The target, an MPN domain-containing protein: MGKLIIPIDIATKVLGYVKEKFPEESCGLLAGFDNKVTIEIPITNQLHSPIKYFMDPMELFKALEKIETLKLDLLGIFHSHPKGPPRPSETDIKEFLYPEVATIICYPESNNWKMKAFLIEHDCYTEMELVIG

The starting binder, a nanobody: QVQLVESGGGLVQAGGSLRLSCAASGSNTGITIMGWYRQAPGKQRELVATILRNGSTTYADSVKGRFTISRDNAKNTVYLQMNSLKPEDTAVYYCRHIQVPNRRVSPYWGQGTQVTVSS

Backbone model:
Amino acid sequence: MGKLIIPIDIATKVLGYVKEKFPEESCGLLAGFDNKVTIEIPITNQLHSPIKYFMDPMELFKALEKIETLKLDLLGIFHSHPKGPPRPSETDIKEFLYPEVATIICYPESNNWKMKAFLIEHDCYTEMELVIG
Amino acid sequence: QVQLVESGGGLVQAGGSLRLSCAASGSNTGITIMGWYRQAPGKQRELVATILRNGSTTYADSVKGRFTISRDNAKNTVYLQMNSLKPEDTAVYYCRHIQVPNRRVSPYWGQGTQVTVSS
């Protein structure tokens, strides 16, 4: 049973970024080692849409090259659901291209932003344990 | 392991066309994104076109409307159709695949193919 560990300072940066981009969906990459995230890389949502995201492929290429150069693993891909639900959409599941990489959904709850992690496989998803700290 | 072989480069007059090919051999499971880079003499390498596994494409502003990236999954081949070529398109063109098997980012380069556009 795998888990994803996101240090509080990185989680704060990601949630701040997605809050700043509201009401648009925002997105980016999480990289690190041994299931512990060490960097976040925000990527422009090319659609500038509150209900869909599509990472800018030029930025995505450069971000993946950075992760490789740093000798890190791609641990997660985050995006926000400004209006919920706090789970992958049918589009998220159908279009996911990164087997074994976690999907992190950032969502508002009450007056705060929160995260959940999922694994997407074979047109379905399962929730993954996420530890912030 | 993936190996990439580019072909289709050459010398062409301004306004002409070339079609580059990038044939991939090896495993294509986990191939996430493919693209074409170019590097002109004395310049930094530039990403000019990308294609995702689902067929979505994106282009640099300098080539939009003139270049088209496409793929043939049966042949594991990506193409770059270059139309209305200009002397500033002169460069070595490199194919690039990025795979993420088991969360490890594994980029691959081809050897490059020269495109020279004369005025």

The site centred on a target helix presenting hydrophobic M58, F61 and L64, followed by acidic E65 and E68. The binder's framework and CDRs together covered this helix, while the CDRs also reached target loop residues F54, L97 and Y98, and CDR3 met the target strand at D73 and L74. Numbering is sequential along each chain, not an antibody scheme.

All structures and changes in binding described here came from computation, not experiment. Each variant was compared with its parent, the best design up to that point.

## R53→S and I98→N

Together, R53→S in CDR2 and I98→N in CDR3 were predicted to be damaging. Serine kept little of the arginine's contact with target L97, and asparagine retained target L64 but lost F61. Either loss of packing could have been responsible, and neither substitution was kept.

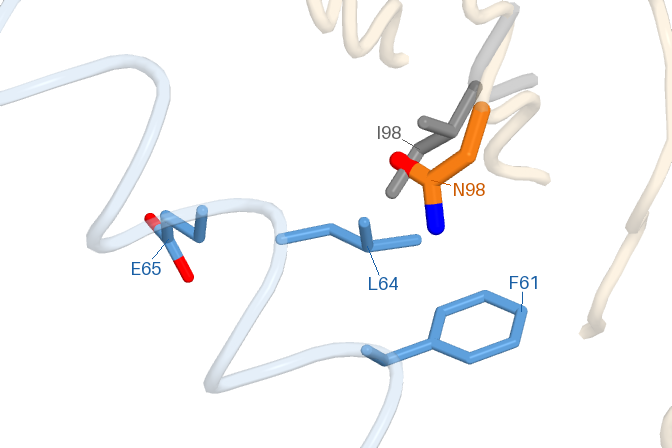
Binder I98→N beside target F61, L64 and E65, with the old side chain gray, the new one orange and target residues blue. Here and below, any dashes link polar atoms that lie close in one sampled model; some don't hold up in repeat predictions, and the text doesn't count them.

## S56→G

S56→G in CDR2 was expected to enhance affinity and was carried forward. Serine had rested against target F54, whereas glycine only grazed it. The contacts did not explain the gain, though glycine may have eased the loop's conformation.

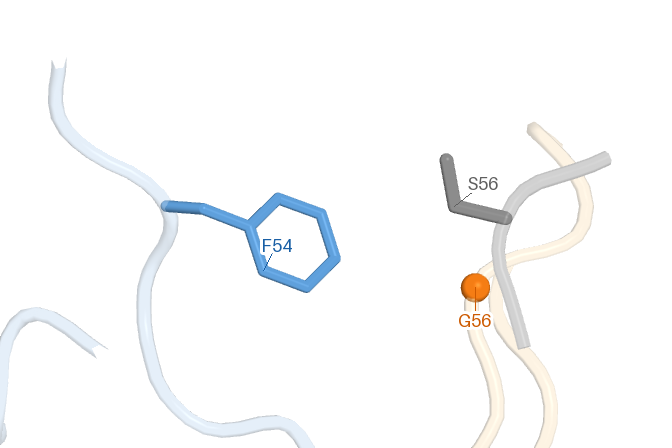
Binder S56→G beside target F54.

## P107→R

Predicted binding was reduced by P107→R in CDR3, so the parent stayed. Proline had packed against target E68; arginine formed salt bridges with both E65 and E68. Those exposed charge pairs perhaps failed to repay the cost of ordering and desolvating a long side chain.

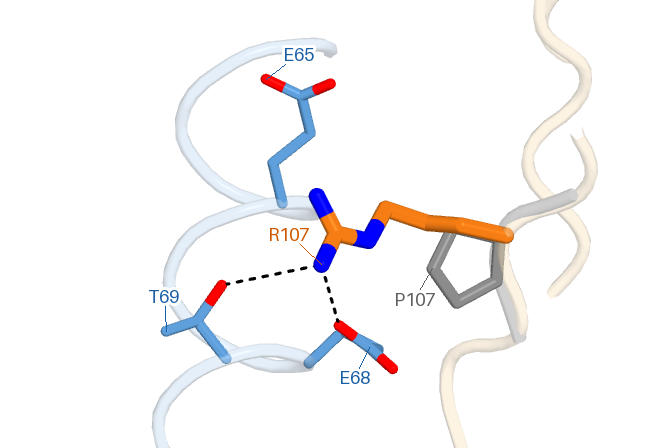
Binder P107→R with target E65, E68 and T69.

## N102→Y and P107→R

Combining N102→Y with P107→R in CDR3 had a strongly negative predicted effect, and both were dropped. In the parent, N102 had brushed target E100 and P107 had lain against E68, but the variant could not be placed reliably on the target. Since it fared worse than P107→R alone, the bulky tyrosine probably added harm, at least in this pairing.

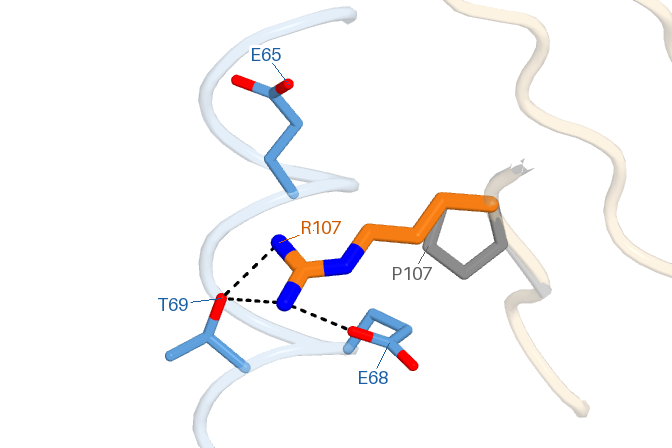
Binder P107→R near target E65, E68 and T69.

## T58→A

T58→A in CDR2 was predicted to be advantageous and joined S56→G in the parent. Alanine kept threonine's contacts with target P57 and M58, while binder Y37 gained packing against target E65, and binder T50 against target M58. A smaller, nonpolar side chain may have let this face settle closer to the helix.

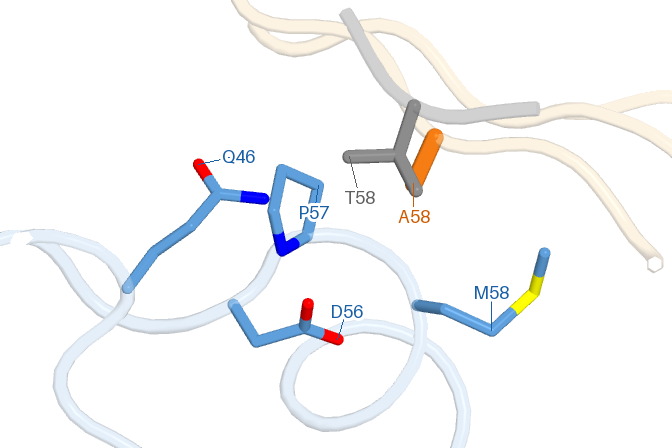
Binder T58→A with target Q46, D56, P57 and M58.

## T50→S

With T50→S in CDR2, predicted binding was essentially unchanged. Serine preserved the contacts with target M58 and F61, added packing against P57 and hydrogen-bonded to its backbone; binder I33 also reached that proline. The additions brought no clear benefit, and threonine stayed.

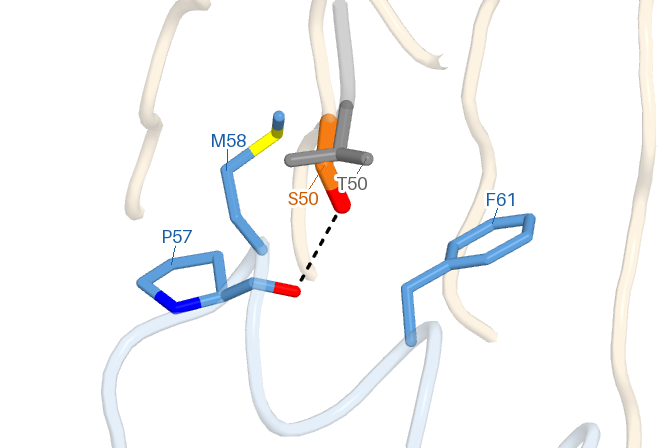
Binder T50→S with target P57, M58 and F61.

## N102→G and P107→A

The CDR3 pair N102→G and P107→A improved predicted binding, and both entered the parent. Glycine, like asparagine, only skimmed target E100, now also brushing V101, and alanine took over proline's contact with target E68. Elsewhere, binder L52 gained target L60, and binder R103 exchanged target V101 for L75. The loop may have relaxed into a better fit, but neither substitution could be credited alone.

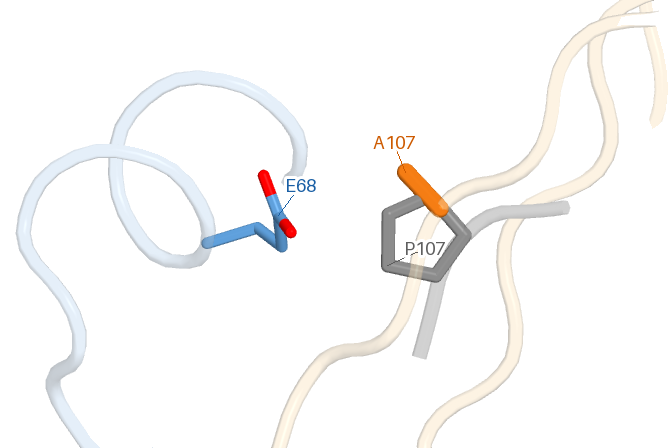
Binder P107→A beside target E68.

## T50→V

T50→V in CDR2 was predicted to be tolerated, without a gain, and was not adopted. Valine, similar in shape to threonine, met the same target residues, P57, M58 and F61. The hydroxyl therefore seemed dispensable against this hydrophobic patch.

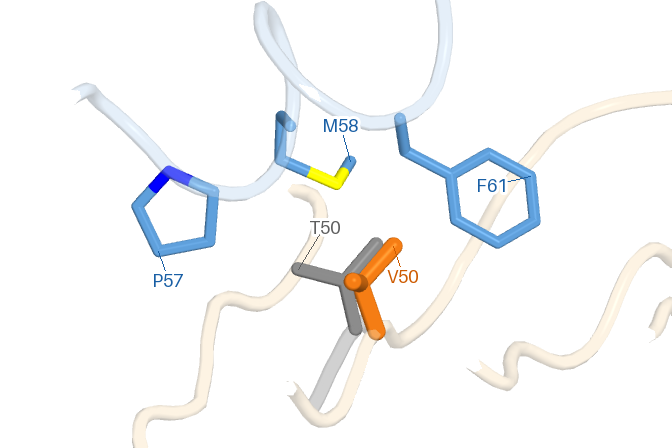
Binder T50→V with target P57, M58 and F61.

## I31→F

The predicted effect of I31→F in CDR1 was neutral. Phenylalanine kept isoleucine's contact with target Y98 and extended to L97, but binder L52 lost target L60. The gain and loss may have cancelled, and isoleucine remained.

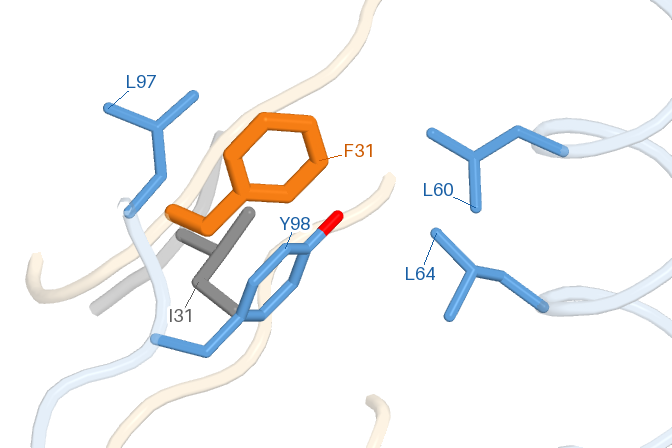
Binder I31→F with target L60, L64, L97 and Y98.

## N54→G

N54→G in CDR2 left predicted binding about the same and was not kept. Asparagine had made only glancing contact with target F54 and L97, and glycine made no lasting contact, so there was apparently little to lose.

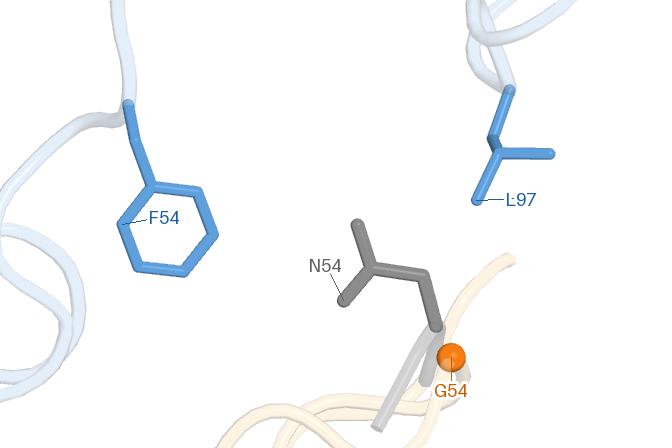
Binder N54→G near target F54 and L97.

## R96→Y

R96→Y in CDR3 was expected to reduce affinity and was discarded. Arginine had packed against target F61 and formed a salt bridge with E65; tyrosine touched both but offered E65 a neutral hydrogen bond. Binder Y37 also lost its packing against that glutamate. A new salt bridge from binder R45 to target E65 and a contact from binder T32 to target Y98 did not compensate, suggesting that the charge was best supplied from position 96.

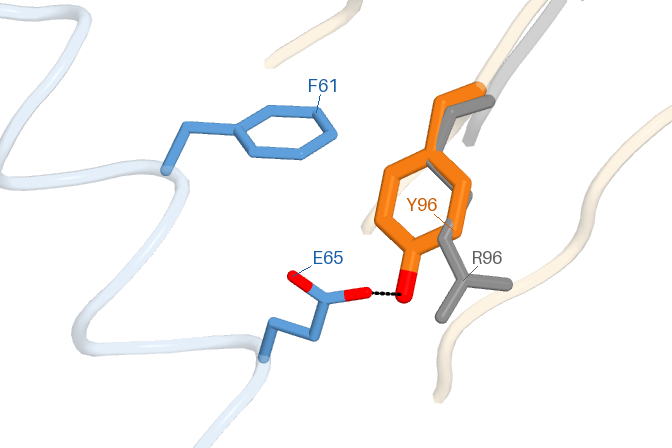
Binder R96→Y with target F61 and E65.

## G35→D and T57→Y

G35→D in CDR1 with T57→Y in CDR2 was predicted to be very harmful, and the parent stood. Aspartate pressed against target F61, which glycine had scarcely reached, while binder residue 57 remained marginal to target P57. Despite new contacts from binder T32, N54 and R96, binder Y37, L47 and T50 lost packing against target E65, K62 and P57, respectively. Burying a carboxylate beside an aromatic ring was a plausible cause, though the two substitutions were not separated.

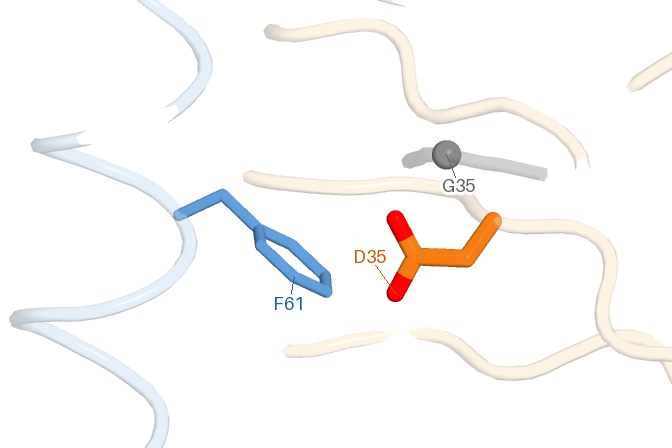
Binder G35→D beside target F61.

## G35→I

G35→I alone sharply reduced predicted binding, so glycine stayed. Isoleucine made fuller contact with target F61, but binder T50 lost that ring and binder Y37 lost its packing against target E65. Because even a hydrophobic replacement fared badly, glycine's role was probably to leave room for target F61.

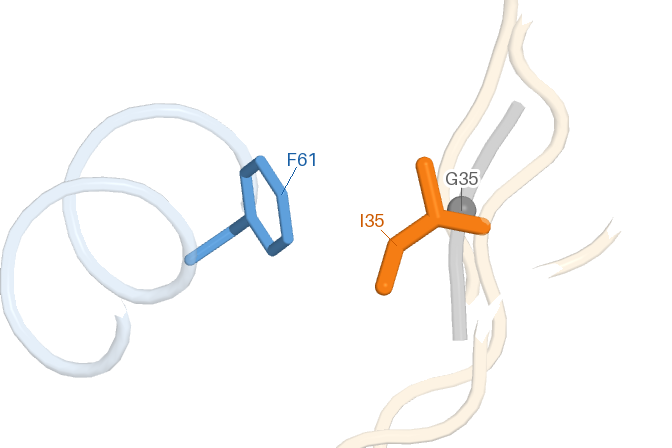
Binder G35→I beside target F61.

## M34→S

M34→S in CDR1 was predicted to be harmless but was not carried forward. Neither residue had much contact with target F61. Binder T50 and L52 lost target P57 and L60, respectively, at no evident cost.

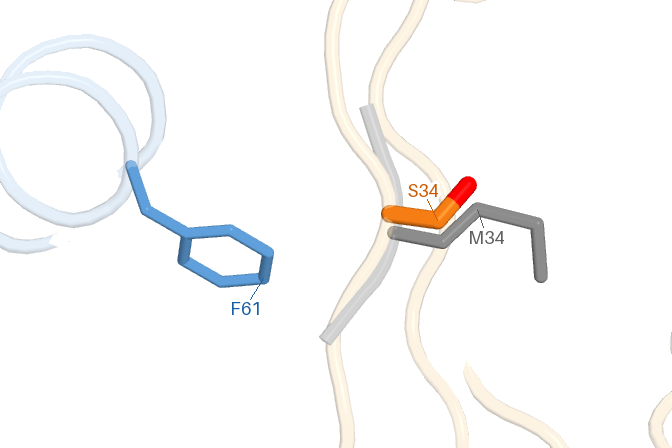
Binder M34→S near target F61.

## R103→L

Predicted binding was effectively unchanged by R103→L in CDR3, and arginine was retained. Leucine gave up the hydrogen bond to target N35 and packing against L75, kept D73 and E100, and gained V101. The backbone hydrogen bond with target L74 survived, suggesting that the main chain mattered more here than the charge.

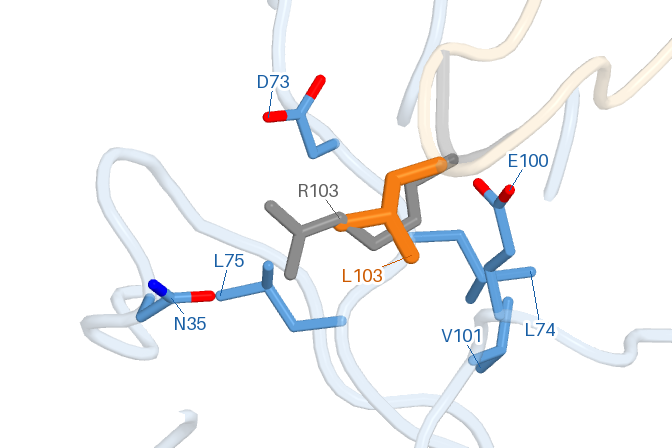
Binder R103→L with target N35, D73, L74, L75, E100 and V101.

## N54→T

N54→T in CDR2 was predicted to be tolerated, with no advantage over the parent. Asparagine's faint contacts with target F54 and L97 disappeared, and binder L52 lost target L60. As with glycine, the result suggested a peripheral position.

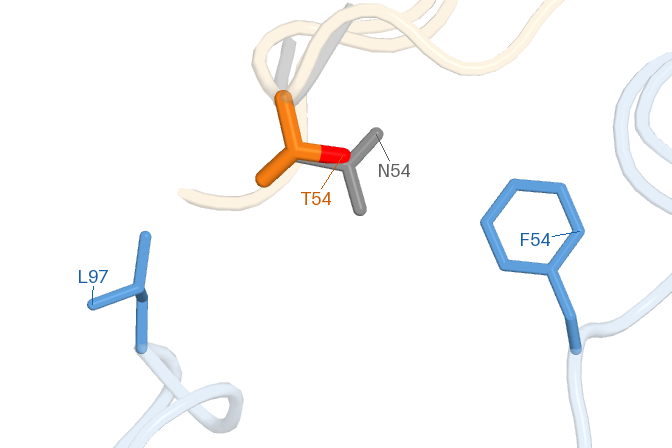
Binder N54→T near target F54 and L97.

## What the target favored

The best design overall: QVQLVESGGGLVQAGGSLRLSCAASGSNTGITIMGWYRQAPGKQRELVATILRNGGTAYADSVKGRFTISRDNAKNTVYLQMNSLKPEDTAVYYCRHIQVPGRRVSAYWGQGTQVTVSS

It carried S56→G, T58→A, N102→G and P107→A. Its predicted binding was greatly improved over the start, and its interface was modelled with confidence.

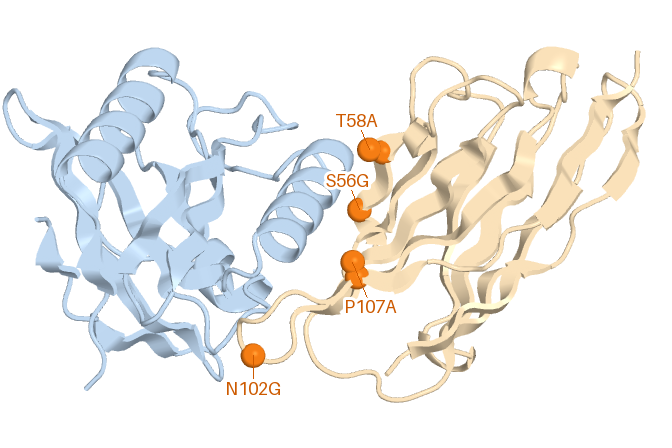
The whole final complex, with the target pale blue, the binder pale orange and side chains that differ from the start as orange spheres.

The predictions favored a binder that surrounded target F61 without crowding it. Binder I33, Y37, L47, T50 and I98 supplied largely hydrophobic packing, with glycine at 35 apparently leaving space and serine or valine also acceptable at 50. Target E65 was best served by binder R96, alongside a hydrogen bond from Y37. Further along, binder V105 lay against target L64, I67 and E68, binder R104 paired with target D73, and the backbone of binder residue 103 bonded to target L74. Binder L52 covered target F54, P57 and L60. Several of these binder positions were never varied, so their roles rested on the modelled contacts alone.

Around that core, the predictions favored small binder residues: glycine at 56, alanine at 58, and glycine at 102 together with alanine at 107. They argued against filling position 35, replacing R96 with tyrosine, placing arginine at 107 (especially with tyrosine at 102), or shortening R53 while making I98 polar. Extra contacts, even salt bridges, were no guarantee of better predicted binding.